# Substitutions in a nanobody against BioD

The target is bacterial ATP-dependent dethiobiotin synthetase, BioD.

Target sequence: MSGFFITGTDTGVGKTFFTKGLASALRQRGMRVGVMKPVETGCGPPEKRHPADALTLATAAGNDFDLACICPYQFEAPLAPEVAAHLEGQKIDSQVIVSAYQTISSQCDITLVEGAGGLMVPISHSYTMADLASDLQAPLLLVIDSKLGAVNHTLLTLETAASHNLEVRGYVLNQVSPEADLASETNAELLSRHTDIPCLGAISWSPVPDHDQTEIINNAIDWNMLLGSERQDLLDRFANRRGHTT

Starting nanobody, numbered sequentially along the chain: EVQLQASGGGFVQPGGSLRLSCAASGYLSSREPIGWFRQAPGKEREFVSAITGGDDPKTYYADSVKGRFTISRDNSKNTVYLQMNSLRAEDTATYYCAPIGKDSAVSLSSFYDYWGQGTQVTVSS

A model of the two together, with the target as the first chain:
Amino acid sequence: MSGFFITGTDTGVGKTFFTKGLASALRQRGMRVGVMKPVETGCGPPEKRHPADALTLATAAGNDFDLACICPYQFEAPLAPEVAAHLEGQKIDSQVIVSAYQTISSQCDITLVEGAGGLMVPISHSYTMADLASDLQAPLLLVIDSKLGAVNHTLLTLETAASHNLEVRGYVLNQVSPEADLASETNAELLSRHTDIPCLGAISWSPVPDHDQTEIINNAIDWNMLLGSERQDLLDRFANRRGHTT
Amino acid sequence: EVQLQASGGGFVQPGGSLRLSCAASGYLSSREPIGWFRQAPGKEREFVSAITGGDDPKTYYADSVKGRFTISRDNSKNTVYLQMNSLRAEDTATYYCAPIGKDSAVSLSSFYDYWGQGTQVTVSS
Repeated sequence: MSGFFITGTDTGVGKTFFTKGLASALRQRGMRVGVMKPVETGCGPPEKRHPADALTLATAAGNDFDLACICPYQFEAPLAPEVAAHLEGQKIDSQVIVSAYQTISSQCDITLVEGAGGLMVPISHSYTMADLASDLQAPLLLVIDSKLGAVNHTLLTLETAASHNLEVRGYVLNQVSPEADLASETNAELLSRHTDIPCLGAISWSPVPDHDQTEIINNAIDWNMLLGSERQDLLDRFANRRGHTT
Repeated sequence: EVQLQASGGGFVQPGGSLRLSCAASGYLSSREPIGWFRQAPGKEREFVSAITGGDDPKTYYADSVKGRFTISRDNSKNTVYLQMNSLRAEDTATYYCAPIGKDSAVSLSSFYDYWGQGTQVTVSS
């Protein structure tokens, strides 16, 4: 496998925060990291486009690729991808995305692709984020908000992945607010009882700057479970490059 | 989740007017974008109009309804409206409303009636 597809139960679960931190942590370990936000909406008018998520990811990965390759589809309106594209008289071509992924991933140790919204978000006629993840052959990383109701959303997302024959490498519990949440502690326990999909880690909220958040992700993620037998080559380089036991 | 219910449809002559309402059955954030869609018999669902949330909402219209339809929202009533003027026979359809934010599973090609029953608008002489 050449990359992961990062998805979540919905917008606001911290997909960009997680993907940024994961890219930064991999880069600290000496990897050449690719990133993509294939479709980003809410980018503002054509003369002043600002694909905030794609720019955040590009910076975290070291700014090695053109933004047009990282984010081929940027639309003005902060709406669902297919609607936003329609308002500009455009259609999203999945082959443009697949080709950009191949270009980036051929030059990287690993490529992280951040989806727009959740897995069932459509991007073109009868084609969803789930179909894109399948066409990229990228295992899913599922980012879960640890708030009330997240277990039901997570189980529905896992069922959708299974019905599309998508590999879910694991899920990450992300605390998006500073308060300790009793539901988040219960959510972890309930999920472990209802699915065999592994928990890759739990990320606590922190008020500190971005570099501290990278260390939080670096320490919270089970790297052996994430990279496993498929990318043992990368795990071997971790030990050689940093002298770090993990 | 929140279910949005469209209402206000009816029978009207060509050139007439109707106002549709889209009301939430539960909490709906004033920041959530809302869209109107319609489906005529034997046709796929098509986009009609959208309004974003927040303090400076923006509006969007399909070319076929520009200048005739006006979307608005009243956050104090948790309701989005579609004012339809100068109605034509081709506007005859069942009208639906749905959240269309970045997480929406709305598809221009989907016919599934997850959004409720919609409201029928019939324009005939």

All structures and binding effects described here come from computation, not measurement.

## S107->G

The first candidate, S107->G in CDR3, is predicted to improve binding greatly and becomes the incumbent. Serine rested against the target's P122, whereas glycine only grazes P122 and E82. The nanobody's Y112 gains contact with target M120, so glycine's flexibility may let the loop settle better.

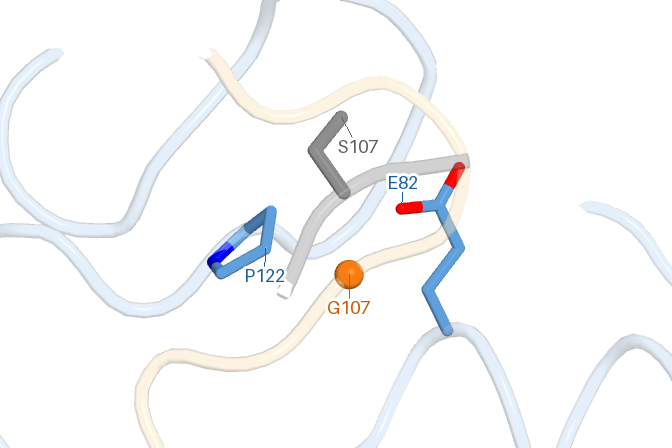
S107->G near target E82 and P122, with the old side chain gray, the new one orange and target residues blue. Throughout, dashed lines are the polar contacts of just the one model drawn; the text goes by what most predictions agree on, which may be fewer bonds.

## S104->T

With S104->T in CDR3, predicted binding is sharply reduced. Either residue merely brushes target A80 and V121. The nanobody's I100 gains contact with V83, but G101 loses its backbone hydrogen bond to A80 and Y112 leaves M120, suggesting that the extra methyl disturbs this version of the loop.

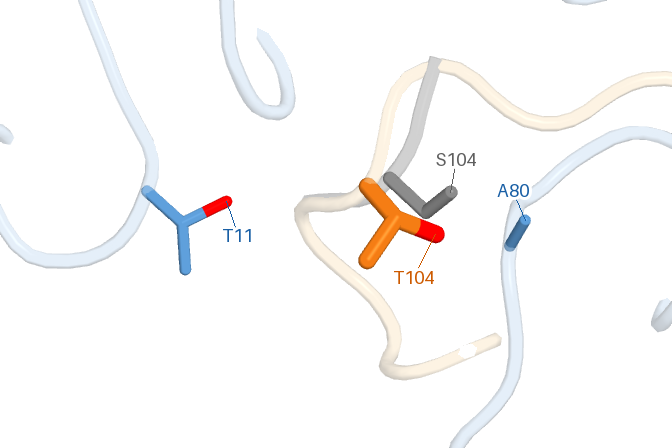
S104->T with target T11 and A80.

## S109->E

S109->E, also in CDR3, is predicted to be very harmful. Serine hydrogen-bonds to target H125, while the longer, charged glutamate hardly meets it. The nanobody's G101 bond to A80 and Y112 contact with M120 also disappear, so S109 may help position the whole loop.

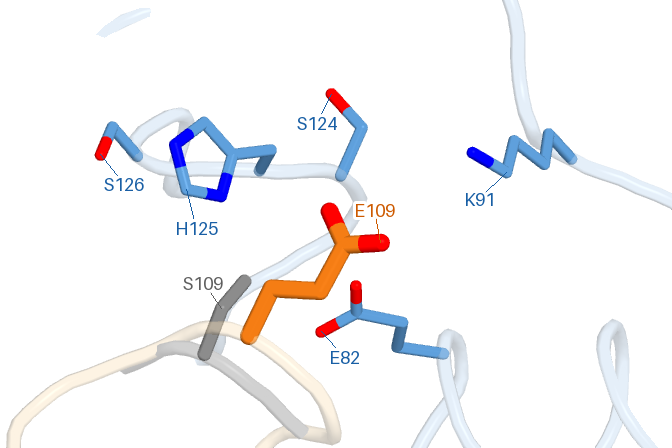
S109->E with target E82, H125 and their neighbors.

## T52->D/G107->S

This pair underperforms in silico. In CDR2, aspartate gives up threonine's packing against target P78. The restored serine hydrogen-bonds to target E82, but it undoes the earlier favorable substitution, so T52->D cannot be blamed alone.

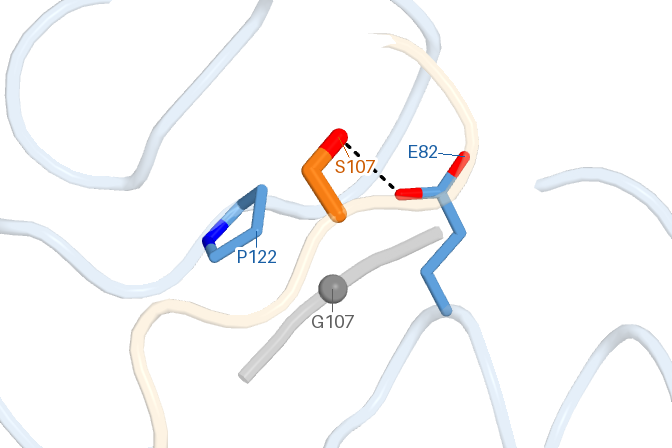
G107->S with target E82 and P122.

## A105->Y

A105->Y in CDR3 is predicted to impair binding. Alanine skims target M120, V121 and P122, and tyrosine lies more fully against M120 and V121. An aromatic ring seems a reasonable partner for this nonpolar patch, and the contacts do not explain the setback.

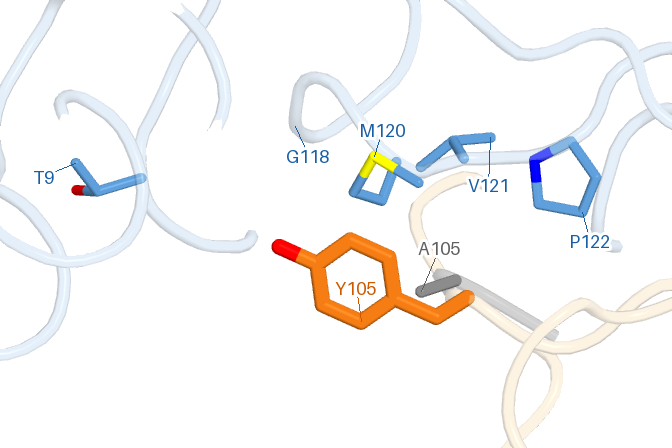
A105->Y with target M120, V121, P122 and nearby residues.

## T52->I/A105->L/L108->K

The modelled interface deteriorates badly with this combination, leaving no reliable placement for the nanobody. In the incumbent, T52 meets target P78, A105 lies near M120, and L108 nestles against E82 and H86 while its backbone bonds to E82. Added bulk or charge could be responsible.

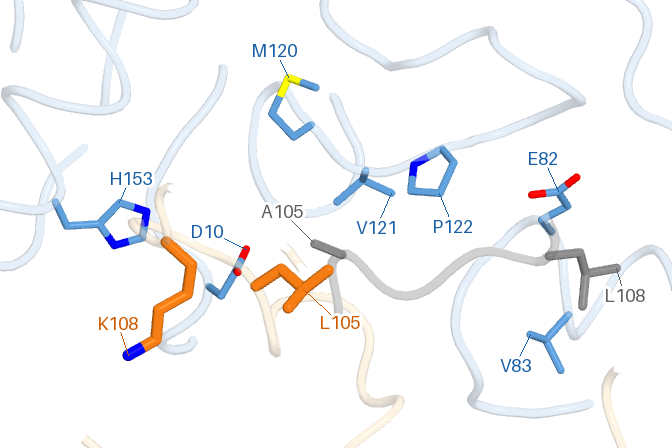
L108->K and A105->L overlaid on the incumbent's pose, with target residues including E82, V83 and M120.

## G107->P

Predicted binding falls steeply with G107->P. Proline keeps none of glycine's light contact with target E82 and P122, and the nanobody's G101 and Y112 lose A80 and M120, respectively. Since serine also trails glycine here, the loop probably needs backbone freedom or very little bulk.

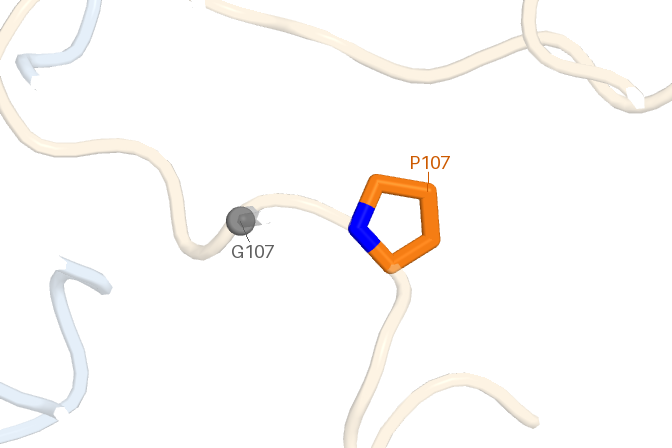
G107->P, with the incumbent overlaid on the candidate's pose.

## A105->S/S109->E

Together, these substitutions underperform heavily in silico. Serine at 105 remains at the fringe of target M120 and P122, while glutamate loses the H125 bond. The contacts from nanobody G101 to A80 and Y112 to M120 vanish too, as with S109->E alone, which could account for the result.

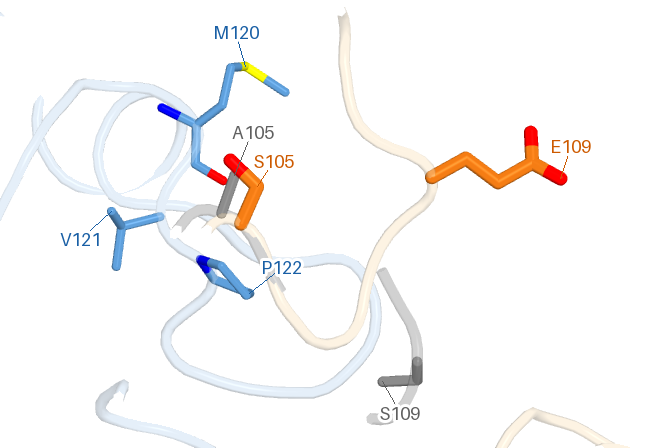
S109->E and A105->S with target M120, V121 and P122, the incumbent overlaid on the candidate's pose.

## A50->Q/D103->V/S109->A

This candidate is predicted to impair binding severely, and its position on BioD is uncertain. Valine cannot reproduce D103's hydrogen bond to the target's G117 backbone, nor can alanine reproduce S109's to H125. Glutamine also adds bulk in CDR2 near target L79. Any of these might contribute.

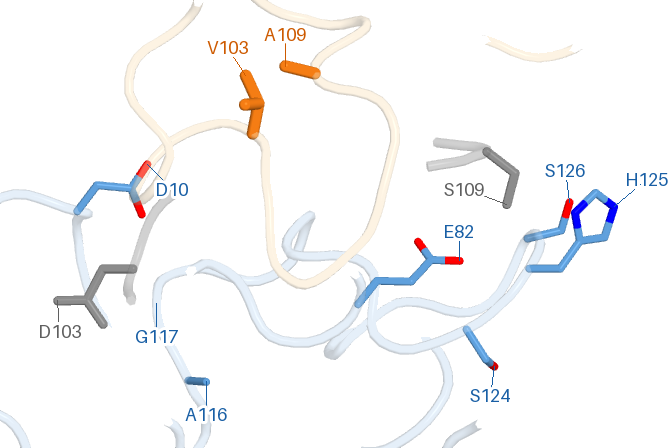
D103->V and S109->A overlaid on the incumbent's pose, with target residues including D10, G117 and H125.

## I100->V/S109->Y/S110->G

Predicted binding is reduced by these CDR3 substitutions. Valine keeps the backbone bond to target A80 but loses isoleucine's packing with L79. Tyrosine leans on E82 and H125 in place of serine's hydrogen bond, and glycine loses a faint contact with P122. Nanobody Y112 also leaves M120. The individual effects cannot be separated.

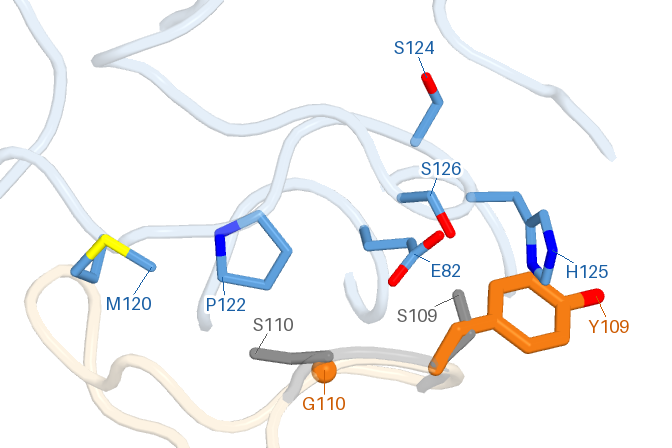
S109->Y and S110->G with target E82, P122, H125 and their neighbors.

## S104->H/S109->D

S104->H/S109->D is predicted to be highly harmful and yields no dependable binding arrangement. Histidine adds a ring near target A80 and V121, while aspartate puts a charge where serine bonded to H125. The result resembles that of glutamate at 109, though histidine may share responsibility.

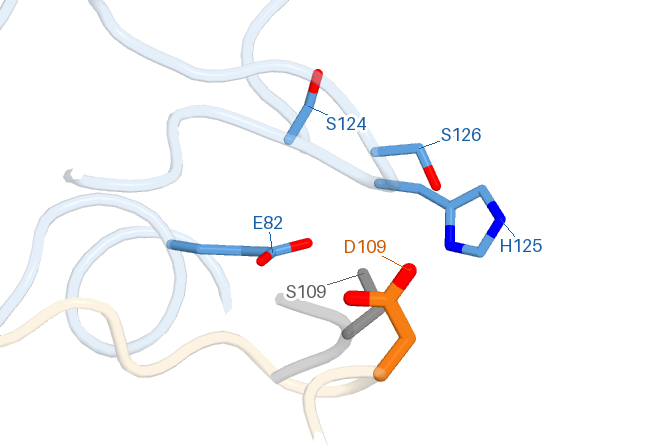
S109->D with target E82, S124, H125 and S126.

## I100->V/F111->I

This CDR3 pair outperforms in silico and becomes the incumbent. Valine again keeps the backbone bond to target A80 while giving up L79, and isoleucine drops phenylalanine's marginal contact with S126. Lost contacts do not explain a gain, though smaller side chains might ease the loop's fit. Neither substitution is tested alone.

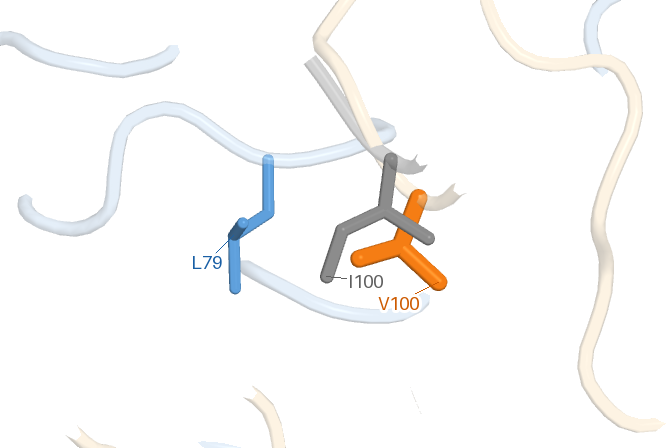
I100->V with target L79.

## V100->L/G107->S

Here the modelled interface deteriorates. Leucine retains the backbone bond to target A80 and reaches V83, while serine bonds to E82 and rests against P122. Despite these additions, serine at 107 again accompanies a poorer prediction, and leucine's own effect remains unclear.

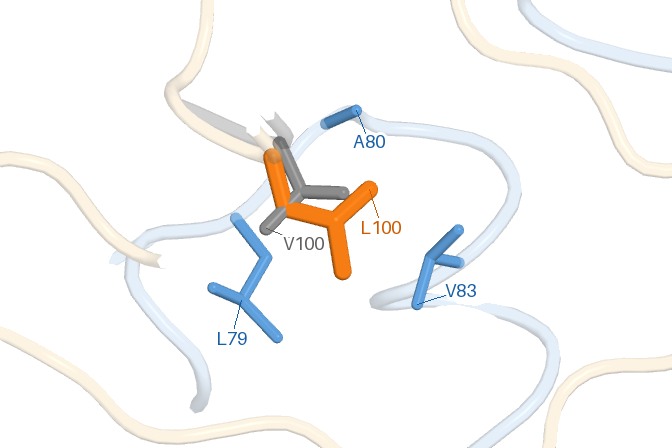
V100->L with target L79, A80 and V83.

## S30->P/R31->D/S104->T

Predicted binding is improved, making this candidate the incumbent. CDR1 positions 30 and 31 have no persistent target contact before or after, and 104 still only brushes target A80 and V121.

The contact changes lie elsewhere. Nanobody D103 moves away from the like-charged target D10 and trades a hydrogen bond to T11's backbone for one to G117's, while nanobody K102 leaves P78. Reduced repulsion may help. S104->T alone was very unfavorable in an earlier incumbent, so its effect may depend on the surrounding sequence, and no single substitution can take the credit.

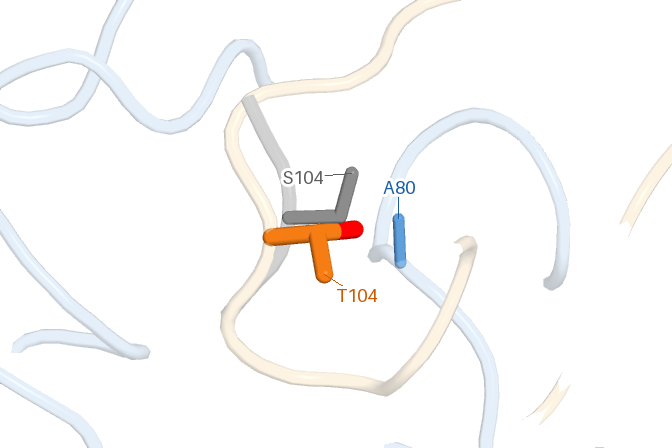
S104->T with target A80.

## L108->F

L108->F in CDR3 is predicted to be harmless but no real gain, so leucine stays. Both residues bond to target E82 through their backbone and lie against E82, V83 and H86. This helix surface apparently accepts either large hydrophobic side chain.

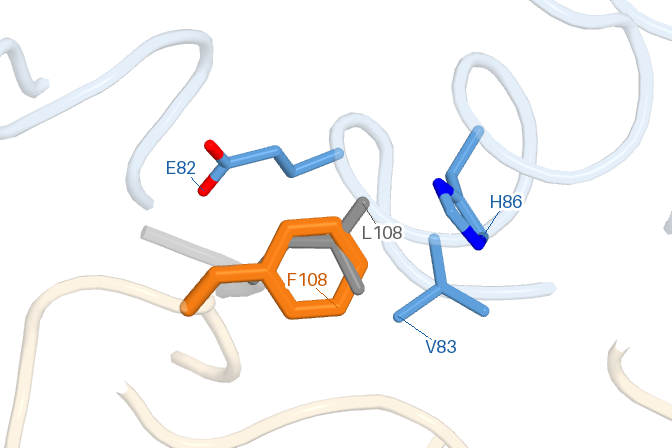
L108->F with target E82, V83 and H86.

## G101->L

G101->L in CDR3 is predicted to impair binding drastically, with no trustworthy pose emerging. Glycine's backbone hydrogen-bonds to that of target A80. Such a close approach probably leaves no room for leucine, or requires a conformation that glycine adopts more easily.

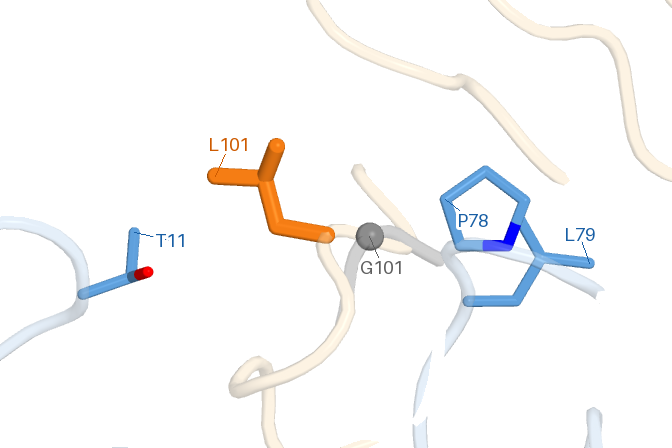
G101->L with target T11, P78 and L79.

## A105->L/V106->P/S109->N

These CDR3 substitutions underperform by a wide margin in silico, and the nanobody shifts on BioD. Position 105 moves from target M120 to D10 and T11, and 106 drifts from the edge of A80 and P122 toward T9, L119 and T157. Asparagine loses the H125 bond. Nanobody T52 also leaves P78, and the backbone bonds from G101 to A80 and L108 to E82 break. The combination seems incompatible with the loop's previous fit.

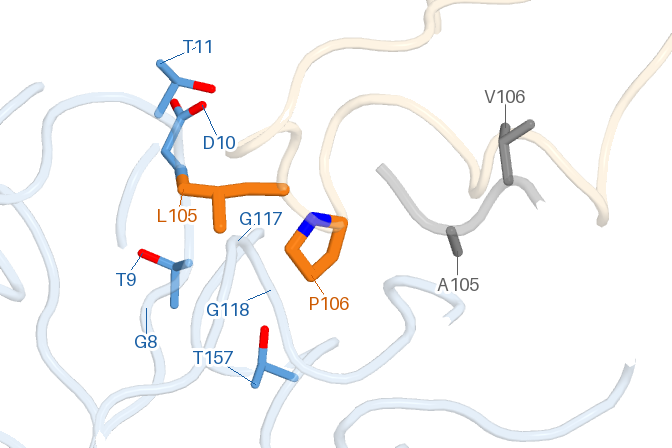
A105->L and V106->P with target residues including T9, D10, T11 and T157, the incumbent overlaid on the candidate's pose.

## What BioD wants from a binder

The best design carries S30->P/R31->D/I100->V/S104->T/S107->G/F111->I. It far outperforms the starting nanobody in silico, and its interface is modelled with confidence.

Final sequence: EVQLQASGGGFVQPGGSLRLSCAASGYLSPDEPIGWFRQAPGKEREFVSAITGGDDPKTYYADSVKGRFTISRDNSKNTVYLQMNSLRAEDTATYYCAPVGKDTAVGLSSIYDYWGQGTQVTVSS

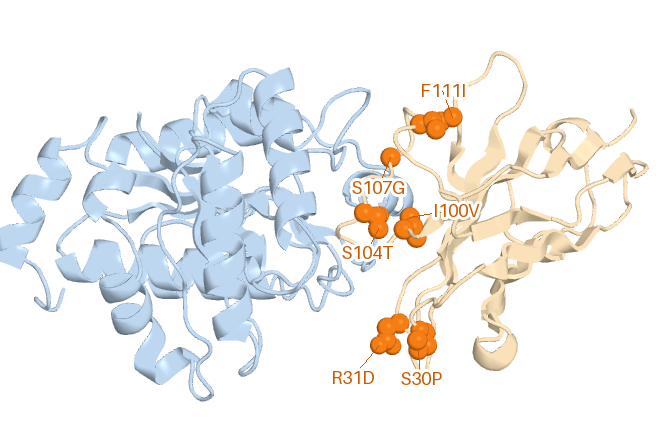
The final complex, with BioD pale blue, the nanobody pale orange and side chains that differ from the start as orange spheres.

The predictions favor nonpolar and aromatic cover for the target's A77–L79 loop and the helix that follows. Nanobody P33 meets L79, T52 meets P78, and the framework's F47 and Y60 together cover A77, L79, V83 and L87. Position 108 suits leucine or phenylalanine against E82, V83 and H86.

In CDR3, they favor hydrogen bonds from the V100 and G101 backbone to target A80, from the L108 backbone to E82, and from K102 and D103 to the backbones of T41 and G117, respectively. A small serine at 109 pairs with H125, alanine at 105 suffices against M120, and Y112 finishes against P122 and T128.

The clearest preferences are for glycine at nanobody positions 101 and 107 and serine at 109. The predictions argue against leucine at 101, serine or proline at 107, an acidic residue at 109 and tyrosine at 105. Preserving the loop's fit appears to matter more than adding contacts.